The surface this nanobody covers is made of a helix, a loop leading out of it, and the exposed edge of a β-strand running alongside. It belongs to a RusA family crossover junction endodeoxyribonuclease from Enterococcaceae. Every structure and every effect on binding described here comes from computation, and none has been measured.

Target sequence: MKKENTEKCCYAFLMAKAEGLRVTTPINLKITWYCKNKRKDKDNIAFGIKFILDGMIEARVIANDGWGEIANFEHRFEVDKDCPRIEIELEEEKC

Starting nanobody: QVQLQESGGGSVQAGGSLRLSCVASGSISSIIRMDWYRQAPGKQRELVAGIRSNGGTSYGDFVKGRFTISRDNAKNTVYLQMDSLKPEDTAVYYCAALTAPTPRRLTFYWGHGTQVTVSS

In silico complex, binder last:
Amino acid sequence: MKKENTEKCCYAFLMAKAEGLRVTTPINLKITWYCKNKRKDKDNIAFGIKFILDGMIEARVIANDGWGEIANFEHRFEVDKDCPRIEIELEEEKC
Amino acid sequence: QVQLQESGGGSVQAGGSLRLSCVASGSISSIIRMDWYRQAPGKQRELVAGIRSNGGTSYGDFVKGRFTISRDNAKNTVYLQMDSLKPEDTAVYYCAALTAPTPRRLTFYWGHGTQVTVSS
């Protein structure tokens, strides 16, 4: 599961790079998790950020996930039984 | 938003075939990839096949040439042709879509799933 999830995220970010994704670090990573129901605890759901970060690194969107690359995370949790999904937004941090 | 509707699941004997369909609707112009995943009871969800907007395909290792993903752009439909089915292919099969309306905004969608049962 974990390796396959990282490969899915890597592929997603490679496709985004082909469509023009370019970021200058540090970035803010904003994730909205739309779940089918409330059965999973939010910390268990948010653990999925590990796969998103690993995928970004493998796709070379960012070099690492340290303090210099990731300014902050923002997690939002919603319920949408009919349209479960993950929305991911990358925002460059202004300095 | 994108809505995904799977169909074509059912019960077959080992060695048989099924064709799954996934119809995408809504804001579909930003879809850059569509996938099939499966999840058997007590198992983790795994990639079966994916197709990119440019037509490029990929498959999970366990597929070994038995399944084929294809797309009909006129119908906004992705198909999974499943041949030489085995009991271990029994699972719920999920359609998924990745959208990128802007380069920095990605959304990953899943359908409700369709059951495939393969009897020995």

Numbering runs sequentially along each chain, without an antibody scheme. The binder's CDR3 pairs backbone to backbone with the target strand at Ile86, Ile88 and Leu90 and reaches the loop at Gly20 to Val23. CDR1, CDR2 and part of the framework face the helix, from Lys8 to Glu19. Each variant is built on the best so far, the working design.

R52F changes a CDR2 arginine that rests against the target's Met15. Predicted binding moves neither up nor down, and the working design stays. Phenylalanine touches the same methionine, so this contact seems not to depend on charge.

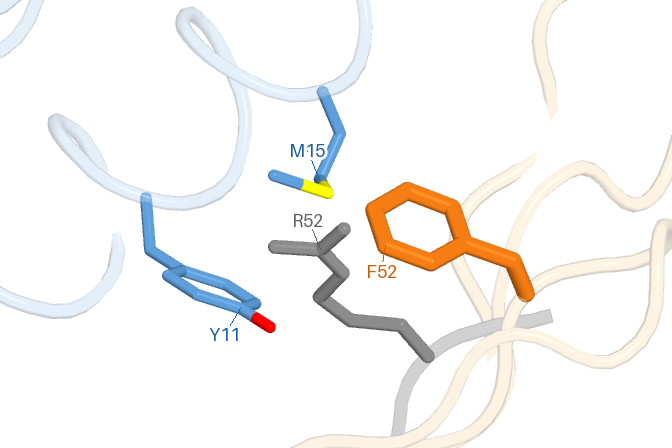
R52F beside target Tyr11 and Met15, with the old side chain gray, the new one orange and the target's residues blue. Only one of the repeated predictions is pictured each time, with dashes for its possible hydrogen bonds; the description keeps to bonds found in a majority of the models.

R104Y replaces a CDR3 arginine that lies on target Val23 and Leu90, hydrogen-bonds to the Arg22 backbone and forms a salt bridge with Glu92. This variant is predicted to bind tighter and becomes the working design. Tyrosine gives up the salt bridge but keeps the bond to Arg22 and the backbone pairing with Leu90, and adds contact with Leu21. A ring with a polar tip probably suits this mostly hydrophobic corner better than a flexible, charged chain.

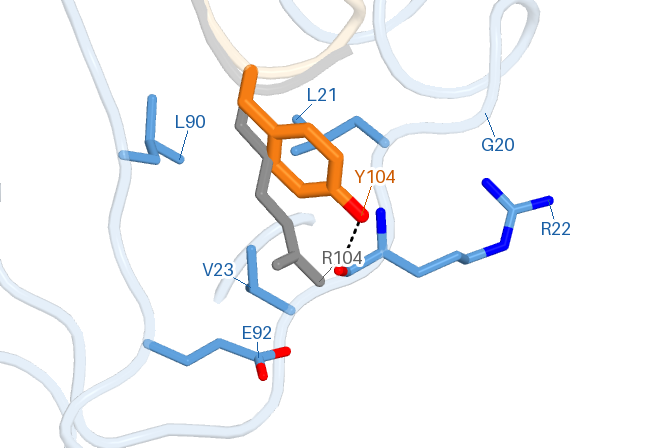
R104Y with target Gly20 to Val23, Leu90 and Glu92.

R52Y/Y104K changes Arg52, now lying against target Tyr11, and the tyrosine on the target loop. Its computed binding is judged worse, so neither edit is kept. Tyr52 touches Tyr11 and Met15, while Lys104 restores the Glu92 salt bridge but loses Val23 and the bond to Arg22. Those losses are the likelier cause, though the two edits cannot be separated.

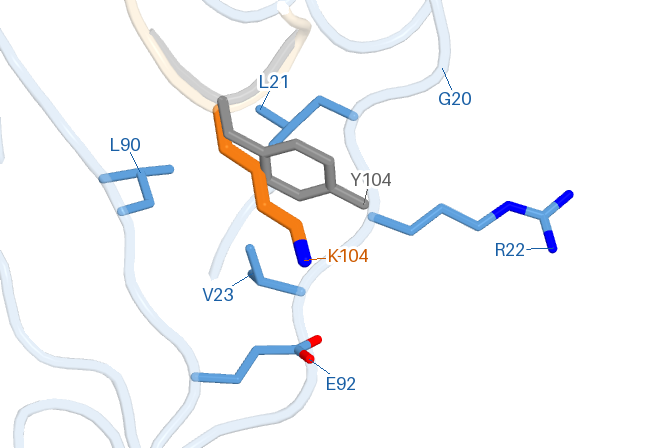
Y104K with target Gly20 to Val23, Leu90 and Glu92.

A100L/T107Y alters two CDR3 residues, an alanine with no lasting target contact and a threonine lying on target Arg85 and Glu87. Predicted binding goes up, and both edits are carried forward. Leu100 reaches Met15, Ala16 and Glu19 on the helix, Tyr107 lies on Glu87, and binder Trp110 gains a backbone hydrogen bond to Pro84. Covering more helix is an attractive explanation, but either edit could be responsible.

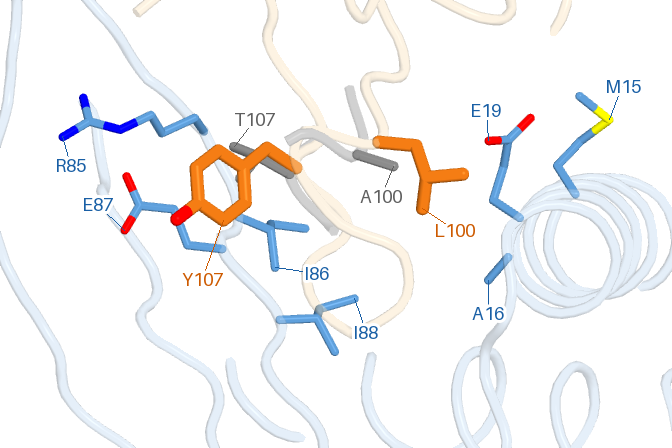
T107Y and A100L with target Met15, Ala16, Glu19 and Arg85 to Ile88.

Y104F removes the hydroxyl from the tyrosine that spans target Leu21, Arg22, Val23 and Leu90. Against the working design, this variant is expected to bind more weakly. Phenylalanine touches Val23 and Glu92 but loses Leu21 and the bond to Arg22, and binder Pro103 leaves Glu19 and Gly20. The hydroxyl apparently holds the ring against the loop.

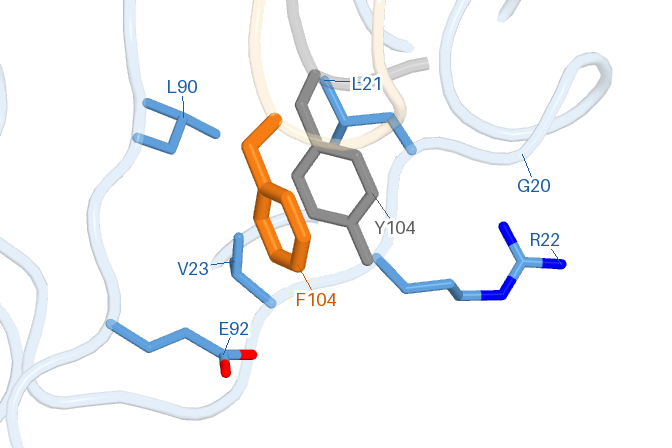
Y104F with target Gly20 to Val23, Leu90 and Glu92.

Y107Q replaces the ring lying on target Glu87. The prediction judges binding far worse. Glutamine still touches Glu87 and even hydrogen-bonds to it, while Pro103 again slips off Glu19 and Gly20. An exposed hydrogen bond competes with water, and is probably a poor trade for a broad ring over the strand.

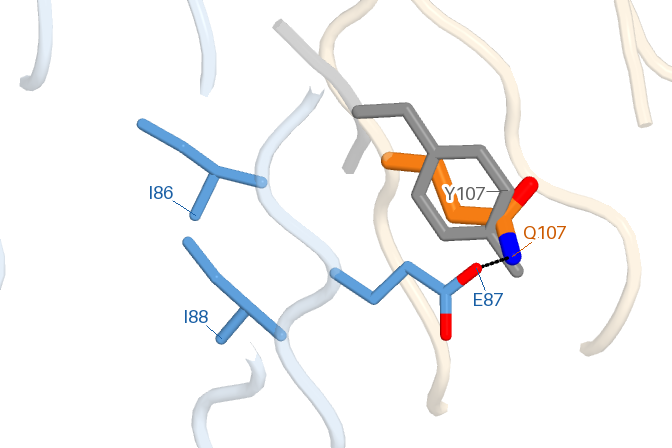
Y107Q with target Ile86, Glu87 and Ile88.

L98D puts an acid in place of a CDR3 leucine that touches target Ala12. Predicted binding rises, and the working design takes on Asp98. The aspartate forms a salt bridge with Lys8, and binder Ser53 gains a hydrogen bond to Tyr11. Pairing the lysine seems to outweigh the lost hydrophobic contact, even though like charges now approach each other, binder Arg33 near Lys8 and binder Asp61 near Glu4.

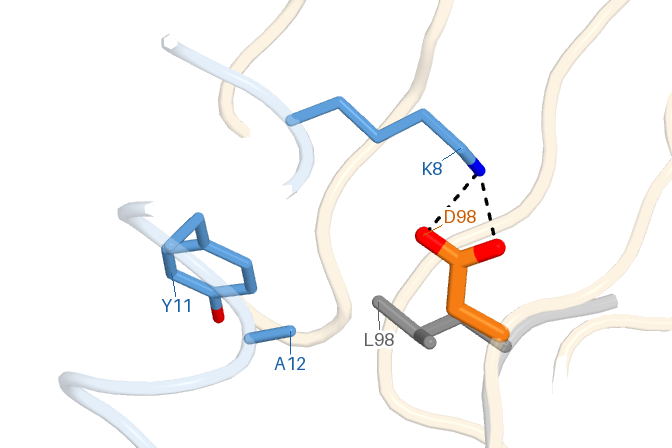
L98D with target Lys8, Tyr11 and Ala12.

Y104D/Y109F changes the tyrosine on the target loop and another that rests on target Cys83 and Arg85. This variant is predicted to bind far more weakly than the working design. Phe109 keeps both contacts, whereas Asp104 loses the loop and brings its charge close to Glu89. Suspicion falls on the aspartate, although it is not tested alone.

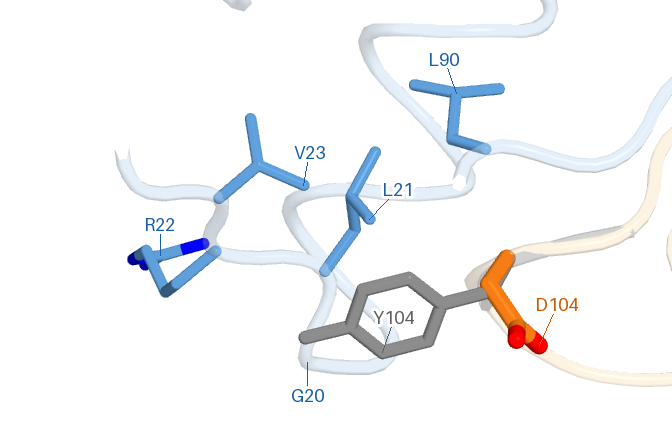
Y104D with target Gly20 to Val23 and Leu90.

F108D replaces a CDR3 phenylalanine that pairs with the backbone of target Ile86 and sits against Ile86 and Ile88. Computed binding comes out far worse. The variant cannot be placed reliably on the target, so there are no new contacts to read. Burying a carboxylate in the hydrophobic seam between helix and strand would presumably be costly.

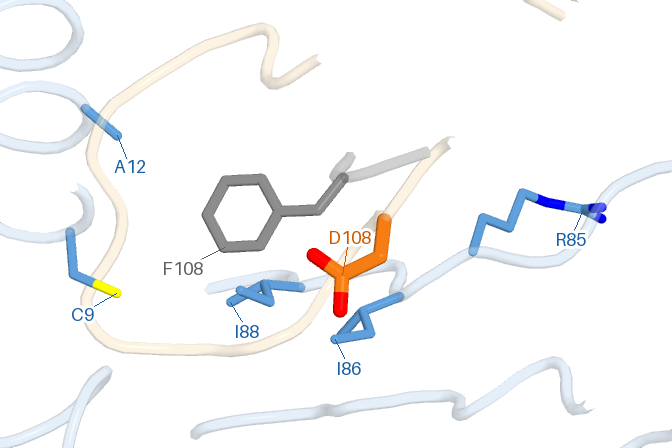
F108D laid onto the earlier design's pose, with target Cys9, Ala12, Arg85, Ile86 and Ile88.

D98N/Y107F removes the charge that pairs with target Lys8 and the hydroxyl from the ring on Glu87. Predicted binding goes down, and the working design stands. Asn98 only grazes Lys8 and the bond from binder Ser53 to Tyr11 disappears, while Phe107 still lies on Glu87. The missing salt bridge is the more plausible cause, without clearing the second edit.

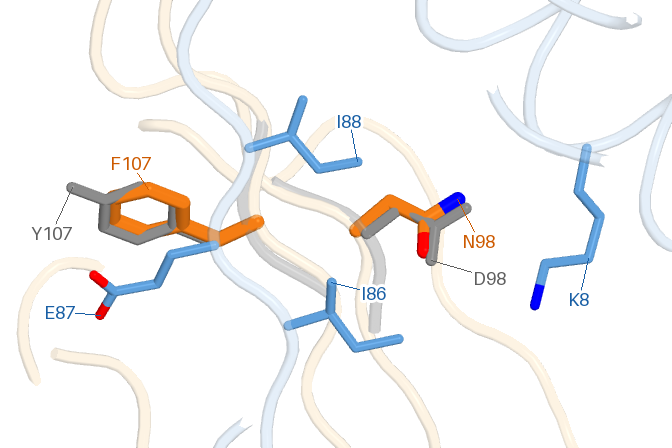
Y107F and D98N with target Lys8, Ile86, Glu87 and Ile88.

R105S/F108Y changes a CDR3 arginine that forms a salt bridge with target Glu89, along with the phenylalanine on Ile86 and Ile88. This variant is expected to bind far more weakly, and no dependable arrangement of the complex emerges. Losing a charge pair and adding a hydroxyl to the seam could each contribute.

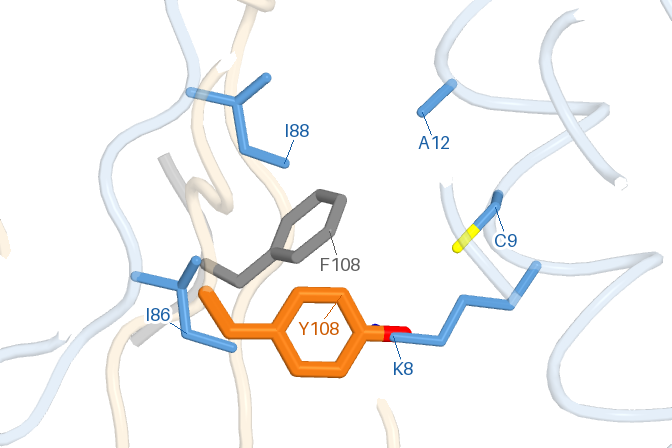
F108Y, in the double variant laid onto the earlier design's pose, with target Lys8, Cys9, Ala12, Ile86 and Ile88.

F108Y now alters that same phenylalanine on its own. Its modelled binding is judged worse than the working design's. Tyrosine keeps the backbone pairing and touches Lys8 and Ile86 but loses Ile88, as if the hydroxyl displaces the ring. The drop is smaller than with R105S added, which suggests that Arg105 matters too.

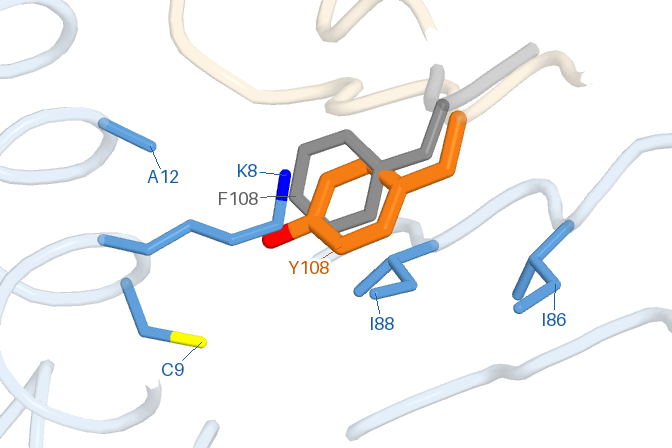
F108Y with target Lys8, Cys9, Ala12, Ile86 and Ile88.

R33S/D98P replaces the CDR1 arginine that touches target Tyr11 and Lys8, and the aspartate paired with Lys8. The predicted direction is downward. Ser33 hardly reaches Lys8 and Pro98 makes no lasting contact. Any relief from repulsion apparently fails to cover the lost salt bridge and Tyr11 contact, and proline may also strain CDR3.

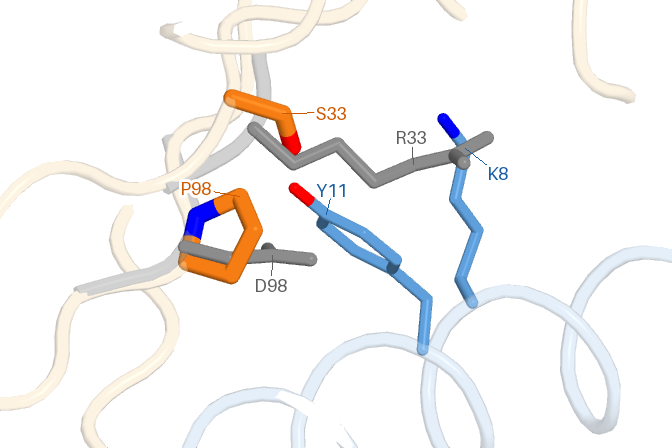
R33S and D98P with target Lys8 and Tyr11.

L100M exchanges the leucine on target Met15, Ala16 and Glu19 for methionine. Variant and working design are predicted to bind about equally, so leucine stays. Methionine touches the same residues, suggesting that the patch needs hydrophobic bulk more than one exact shape.

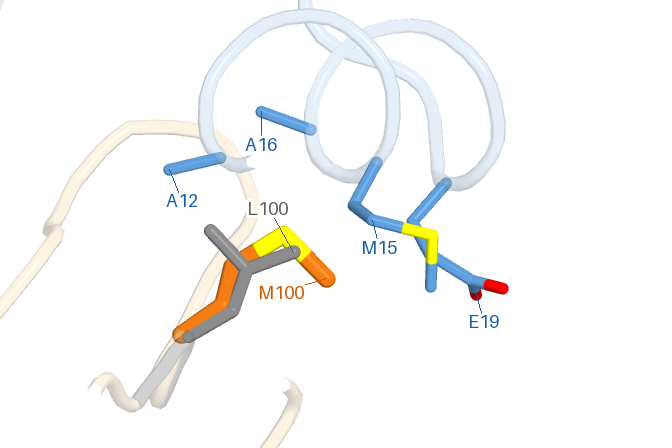
L100M with target Ala12, Met15, Ala16 and Glu19.

R33K changes the arginine that touches target Tyr11 and holds its charge near Lys8. Computed binding is judged better, and Lys33 joins the working design. It stays on Tyr11 but no longer crowds Lys8, which gains packing from binder Asp98 and Phe108. Asp61 also moves clear of target Glu4, though Ser53 loses its bond to Tyr11. Since the charge is unchanged, the gain probably comes from where it sits.

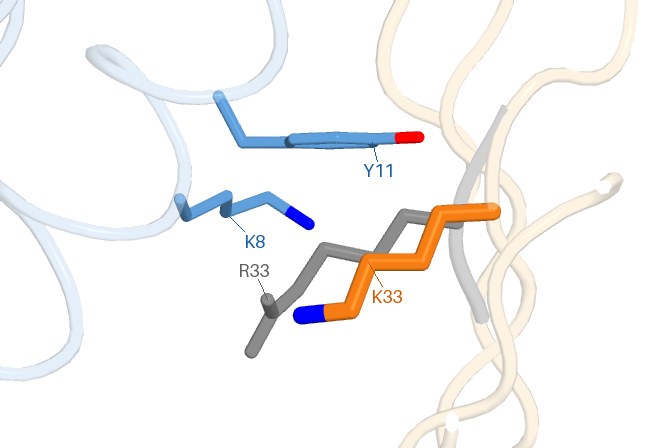
R33K with target Lys8 and Tyr11.

L100R puts a positive charge in place of the leucine on target Met15, Ala16 and Glu19. Predicted binding falls a long way. Arginine keeps only Glu19, without forming a salt bridge, and binder Ile32 comes away from Tyr11 and Ala12. The hydrophobic part of this patch seems to count for more than its nearby acid.

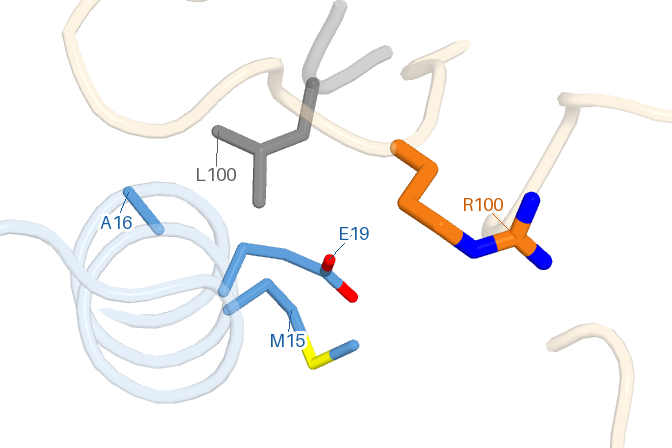
L100R with target Met15, Ala16 and Glu19.

The best design overall carries R33K/L98D/A100L/R104Y/T107Y. It is predicted to bind far better than the starting nanobody, and its interface is modelled with confidence.

Final sequence: QVQLQESGGGSVQAGGSLRLSCVASGSISSIIKMDWYRQAPGKQRELVAGIRSNGGTSYGDFVKGRFTISRDNAKNTVYLQMDSLKPEDTAVYYCAADTLPTPYRLYFYWGHGTQVTVSS

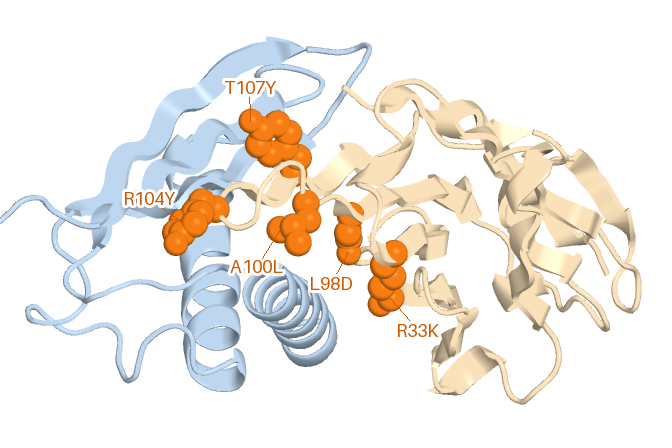
The final complex, with the target pale blue, the binder pale orange and the side chains that differ from the start as orange spheres.

For this target, the predictions favor a CDR3 that extends the sheet, with binder residues 104, 106, 108 and 110 pairing with the backbones of target Leu90, Ile88, Ile86 and Pro84. Along that stretch they prefer tyrosine at 104, where it covers the loop and bonds to the Arg22 backbone, an aromatic ring at 107 over Glu87, and phenylalanine at 108 between helix and strand. Arginine at 105, beside Glu89, looks worth keeping.

Against the helix, they favor leucine or methionine at binder position 100 for target Met15 and Ala16, aspartate at 98 to pair with Lys8, and lysine over arginine at 33 beside Tyr11. Position 52 accepts arginine or phenylalanine. The things to avoid are a charge at 100 or 108, a hydroxyl at 108, glutamine at 107, giving up the tyrosine at 104, and probably losing the acid at 98.